# Substitutions in a nanobody against a nitrite reductase small subunit

The target is the nitrite reductase (NAD(P)H) small subunit from Verrucomicrobiota.

Target sequence: MKKVAQTPFNKICEMNDIPHNAGVCALVDGKQIALFRIGDENELYAISNYDPFSKANVISRGIVGTMGEIPKVASPIYKQQFNLTNGQCIDNPKVSIPTYPIREQGGVVYVSAIENC

Starting nanobody, numbered sequentially along the chain: DVQLVESGGGLVQPGGSLRLSCAASGRTFRRSPVGWFRQAPGKAREFVVAINRFDSTDDAVSLEGRFTISRDNAKNTVYLQINSLRPEDTAVYYCASQRGYTDTFDDDEDWYNYWGQGTLVTVSS

Predicted starting complex, target first:
Amino acid sequence: MKKVAQTPFNKICEMNDIPHNAGVCALVDGKQIALFRIGDENELYAISNYDPFSKANVISRGIVGTMGEIPKVASPIYKQQFNLTNGQCIDNPKVSIPTYPIREQGGVVYVSAIENC
Amino acid sequence: DVQLVESGGGLVQPGGSLRLSCAASGRTFRRSPVGWFRQAPGKAREFVVAINRFDSTDDAVSLEGRFTISRDNAKNTVYLQINSLRPEDTAVYYCASQRGYTDTFDDDEDWYNYWGQGTLVTVSS
């Protein structure tokens, strides 16, 4: 588990630049990271933009939804669904993609390229 | 909308203990860091302790480990146990949470997006 002092964050965008219940792609320290703003609480999630099934950087263009309380995104290519809280593919639990720390201050979104545990 | 409500404040004697509660609405509370802050009369608000969704914690070094945070997800509640109370611990105590999904947390209040109204702790001199 990482402590705050060891996690660098990059200033990325305004929160309103991330459309509600949708995603955008950001370049964070050379990594393509998909950012999502979800639900009435404006939950923020950051996940790899790379879809290992289609081998393309397309996750930010995916369709968001929920499975019960679990926020998810479906890749636009082959429709594999990824759990936004841990990056696990719902349909194939042995496949996961990284998630990244994301937070907000004064309407500005910050993302770290150091993966969540 | 997320709503945080602190309770458990009151008047205590030096050397005593007190347990504060922070009850929350919404699921973000369980997925994001929660912190406790305090503001003594005439002073800036300062960080006390935080907990992430995995129950990993980080506290202010100056408080010498006297403040312990814990979480009860079934009750959607976070607690602050305060031990060995001193007159300088007199303050309004606030709980706060972040909107972002992260396993890290921060001692800077500007990263916390939702705040309770606070509960007053008075330690007699």

Every structure and binding outcome described here is a computational prediction rather than a measurement.

## 1. Y to F at position 114

Next to the starting design, the mutant with Y to F at position 114 is predicted to bind better. In the binder's CDR3, Y114 hydrogen-bonds to the backbone of target E41, whereas F114 keeps the ring without its hydroxyl and only grazes E41. The bond appears dispensable, although the contacts do not explain the gain. This mutant becomes the running best.

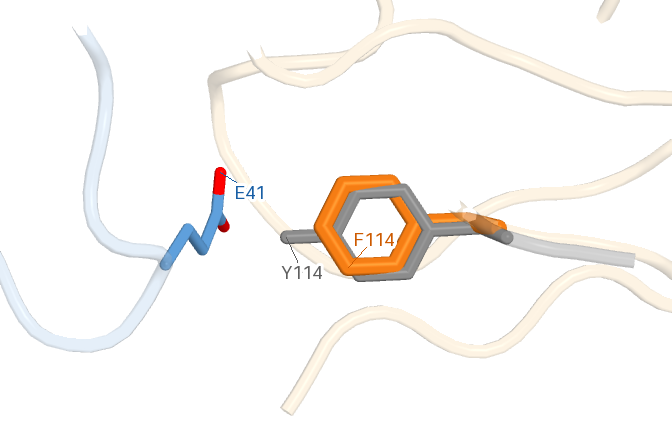
Y to F at position 114 beside target E41, with the old side chain gray, the new one orange and target residues blue. Each close-up shows one of several predicted models, with close polar atoms joined by dashes; the text goes by what most predictions agree on, which may be fewer bonds.

## 2. F to W at position 105

One would expect the mutant with F to W at position 105 to bind about as tightly as the running best. F105, in CDR3, only brushes target V4. The larger W105 rests against target M1 and K3 and forms a backbone hydrogen bond with V4, while binder D107 gains a salt bridge to K3. These contacts involve the start of the target chain, which may be too mobile to offer much. F105 stays.

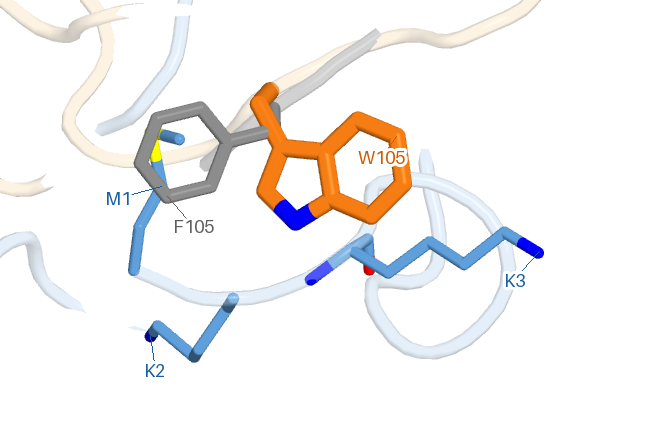
F to W at position 105, with target M1, K2 and K3.

## 3. D to H at position 110

With D to H at position 110, the computed outcome for binding is essentially no change. Binder D110, in CDR3, lies against target Q105, which histidine hardly reaches. Neither close contact nor negative charge seems important here, and the substitution is not kept.

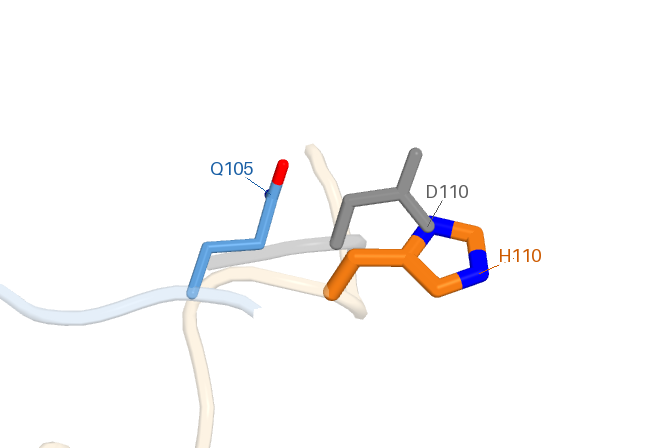
D to H at position 110, with target Q105.

## 4. D to Y at position 106

Should the binder carry D to Y at position 106, its affinity is predicted to fall. D106, in CDR3, contacts target V4 and forms a salt bridge with target R103, while the neutral, bulky tyrosine finds no stable partner. Binder D103 also loses its hydrogen bond to the backbone of target C117, and binder W111 loses contact with target E104. The charge pair probably helps to seat this stretch of the loop, and D106 is retained.

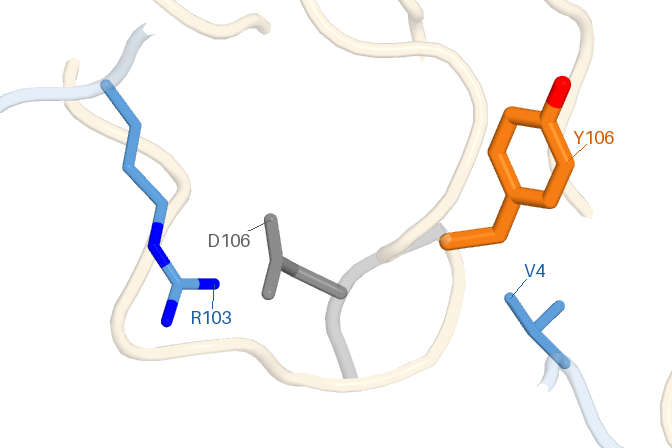
D to Y at position 106, with target V4 and R103.

## 5. G to I at position 100

The mutant with G to I at position 100 binds more weakly than the running best in the prediction. Binder G100, in CDR3, skims target L44, I102 and R103. Isoleucine leans on target E43 and makes a backbone hydrogen bond with L44, but the pose shifts.

Binder R27, R53 and F54 gain contacts with target E41, Y45 and T85, respectively. Meanwhile, binder V2 leaves E41, R53 loses its bond to the T85 backbone, and binder Y101 leaves Y45. The original fit may depend on the small size or backbone freedom of glycine, which stays.

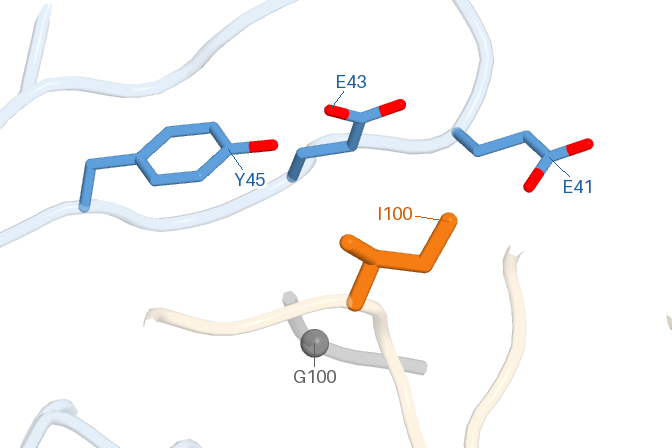
G to I at position 100, with the old binder laid onto the new pose and target E41, E43 and Y45 drawn.

## 6. P to I at position 33

With P to I at position 33, the modelled grip on the target tightens. Neither residue at this CDR1 position makes lasting contact with the target. Elsewhere, binder T104 gains a hydrogen bond to target T7, and binder D103 loses its bond to the C117 backbone. The benefit is presumably indirect, perhaps because replacing the rigid proline lets the loops settle differently. I33 is carried forward.

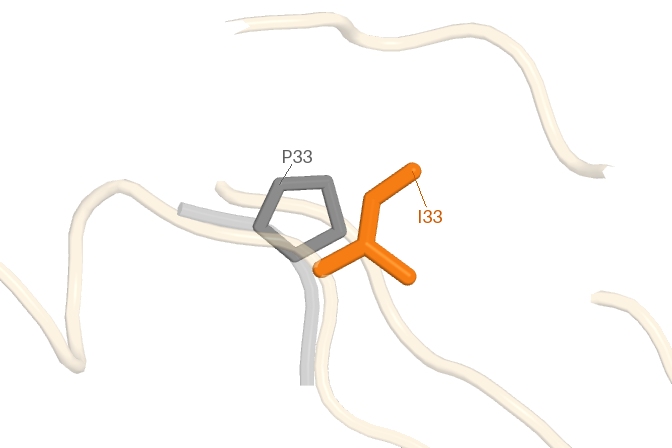
P to I at position 33, with no target residue close enough to be drawn.

## 7. R to Y at position 31

Compared with the running best, the mutant with R to Y at position 31 is predicted to bind better. R31, in CDR1, forms a salt bridge with target E43 and lies against target T85. Tyrosine keeps only the T85 contact, and binder R27 loses its backbone hydrogen bond to target E41. A ring may suit the surface at T85 better than a flexible, charged chain, but the contacts alone do not account for the improvement. Y31 joins the running best.

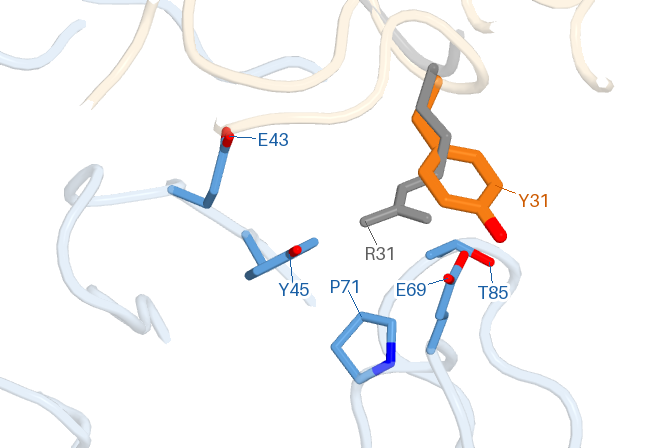
R to Y at position 31, with target E43, Y45, E69, P71 and T85.

## 8. D to S at position 110

The mutant with D to S at position 110 would be expected to bind about as tightly as the running best. Serine preserves the aspartate's contact with target Q105 and adds a hydrogen bond to it. That bond may simply replace one to water. Since aspartate, histidine and serine fare alike, this CDR3 position appears tolerant, and D110 remains.

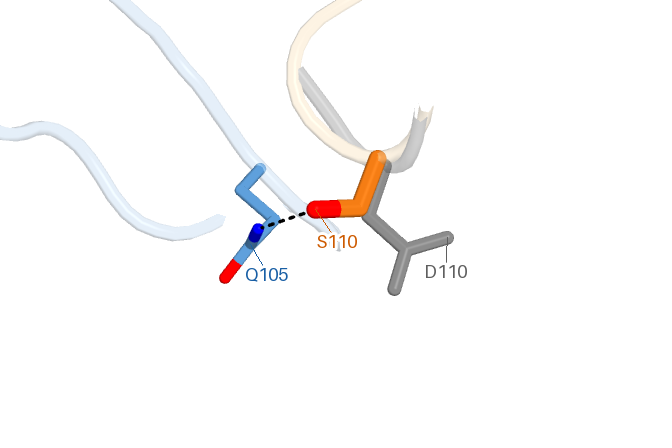
D to S at position 110, with target Q105.

## 9. G to A at position 100

For G to A at position 100, the predicted outcome is a large decline in binding. Glycine now lightly touches target E43, L44 and I102, whereas alanine presses against L44, I102 and R103. The neighboring binder residue R99 loses its hydrogen bond to the backbone of target N42. Both alanine and isoleucine are unfavorable, suggesting that the loop needs a glycine conformation or lacks room for a side chain. G100 is kept.

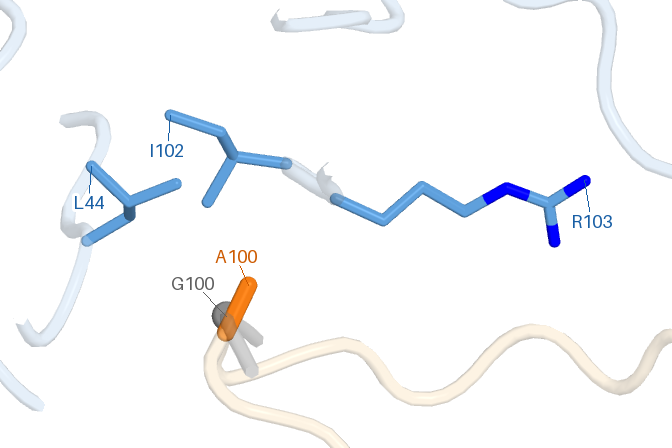
G to A at position 100, with target L44, I102 and R103.

## 10. N to Y at position 113

If the binder carries N to Y at position 113, its computed affinity falls sharply. N113, in CDR3, hydrogen-bonds to both the backbone and the side chain of target E104, while tyrosine makes only glancing contact. Binder R27 and T28 gain contact with target E43, and binder R99 with E104, without making up the loss. The compact amide probably supplies a bonding geometry that the long ring cannot match, and N113 stays.

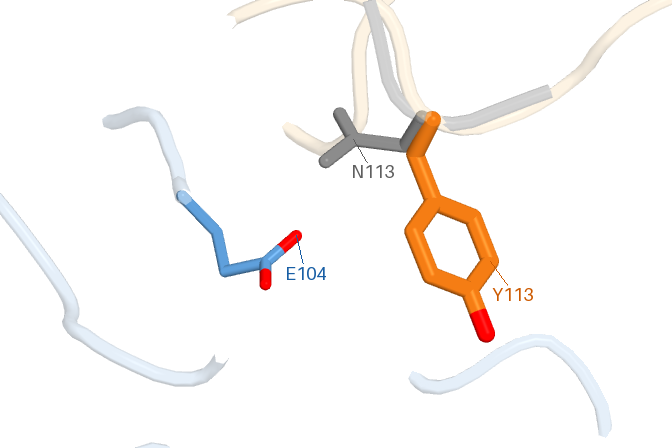
N to Y at position 113, with target E104.

## 11. R to D at position 53

The mutant with R to D at position 53 is predicted to bind far more weakly than the running best. R53, in CDR2, hydrogen-bonds to the backbone of target T85. The mutant cannot be placed reliably on the target, so its contacts are unknown. Aspartate is shorter and reverses the charge, which may be unfavorable against a binding face rich in glutamates. R53 is retained.

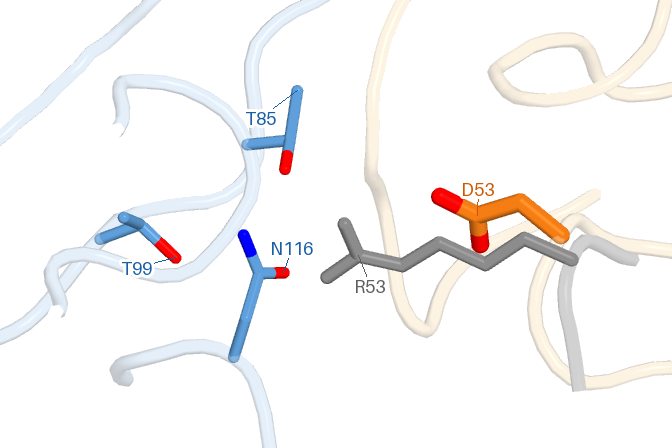
R to D at position 53, with the mutant laid onto the earlier pose and target T85, T99 and N116 drawn.

## 12. F to K at position 54

With F to K at position 54, the binder's predicted grip tightens. F54, in CDR2, scarcely meets target C117, whereas lysine hydrogen-bonds to its backbone. A long, positively charged donor plausibly suits this end of the target chain better than a nonpolar ring. Binder T104 also gains contact with target F9. Binder R53 loses its bond to T85, so that bond alone is unlikely to explain the value of the arginine. K54 is carried forward.

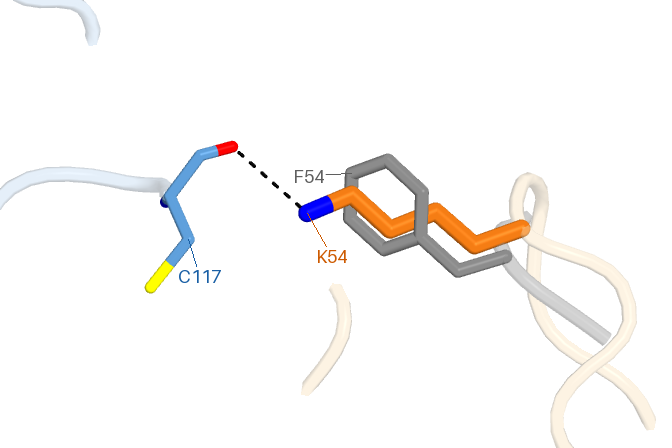
F to K at position 54, with target C117.

## 13. F to E at position 114

Next to the running best, the mutant with F to E at position 114 is modelled as binding worse. The light contact with target E41 disappears. Binder R99 loses its contact with target L44 and its bond to the N42 backbone, and binder Y101 leaves target N116, although binder R27 gains contact with target E43. The ring shared by phenylalanine and tyrosine may support CDR3, and glutamate may also be repelled by E41. F114 stays.

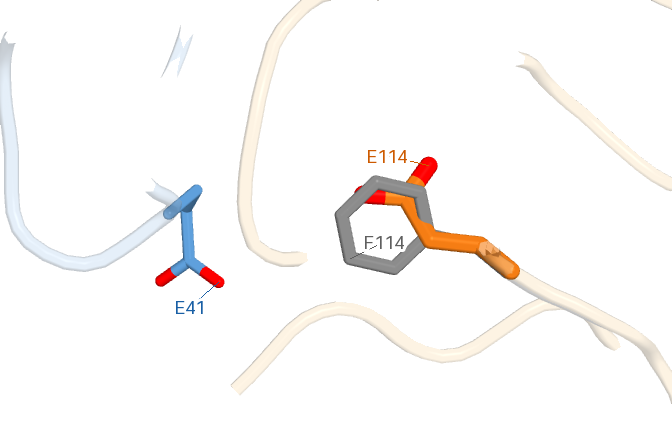
F to E at position 114, with target E41.

## 14. S to D at position 56

One would expect S to D at position 56 to leave binding about the same. Neither side chain at this CDR2 position engages the target steadily, and the only gain is a contact between binder R27 and target E43. The added charge is probably too far from the target to matter, and S56 remains.

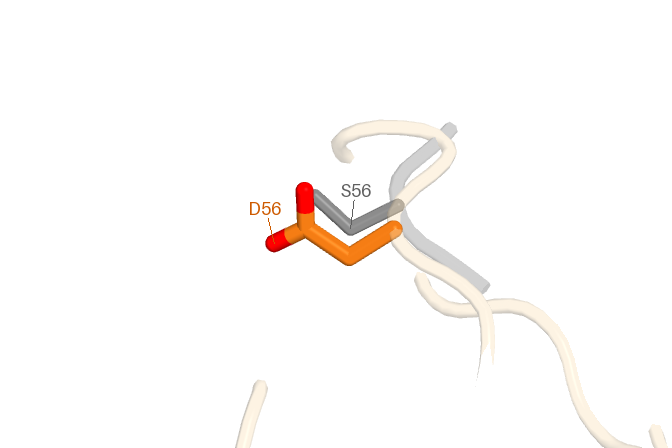
S to D at position 56, with no target residue close enough to be drawn.

## 15. R to W at position 99

For R to W at position 99, the computed outcome is a steep decline in binding. Binder R99, in CDR3, lies against target M15, N42 and L44, hydrogen-bonds to the backbones of E41 and N42, and forms a salt bridge with E104. No dependable pose emerges with tryptophan. Its rigid, neutral ring presumably cannot replace the arginine's combination of reach, hydrogen-bond donors and charge. R99 is kept.

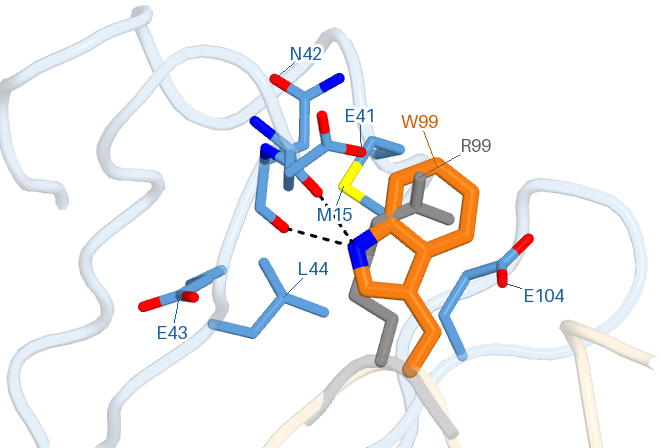
R to W at position 99, with target M15, E41, N42, E43, L44 and E104.

## The best design

The best design combines Y to F at position 114, P to I at position 33, R to Y at position 31 and F to K at position 54. It is predicted to bind far better than the starting nanobody, with a confidently modelled interface.

Final sequence: DVQLVESGGGLVQPGGSLRLSCAASGRTFRYSIVGWFRQAPGKAREFVVAINRKDSTDDAVSLEGRFTISRDNAKNTVYLQINSLRPEDTAVYYCASQRGYTDTFDDDEDWYNFWGQGTLVTVSS

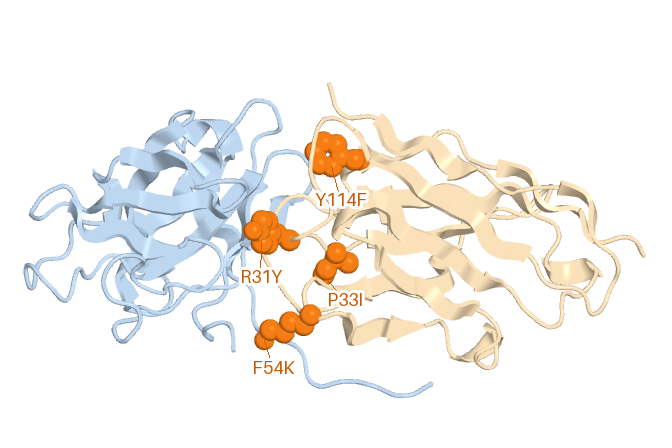
The final complex, with the target pale blue, the binder pale orange and the side chains that differ from the start as orange spheres.

## What this target wants from a binder

The predictions favor an interface carried by CDR3. It needs arginine at binder position 99 to join target E41, N42 and E104, glycine at 100, an acidic side chain at 106 for target R103, and a compact amide at 113 for target E104. Binder Y101 lies against target Y45, T85 and N116, and binder W111 against target R103 to Q105 and Y110. Neither is varied here, nor are binder R27 and R30, which pair with target E43 and E69.

Around this core, the predictions favor tyrosine at binder position 31, isoleucine at 33, arginine at 53, lysine at 54 and phenylalanine at 114. Positions 56, 105 and 110 tolerate the substitutions tried, and extra contacts at the latter two bring no predicted gain. The changes to avoid are a side chain at 100, bulky aromatics at 99, 106 or 113, and acidic residues at 53 or 114.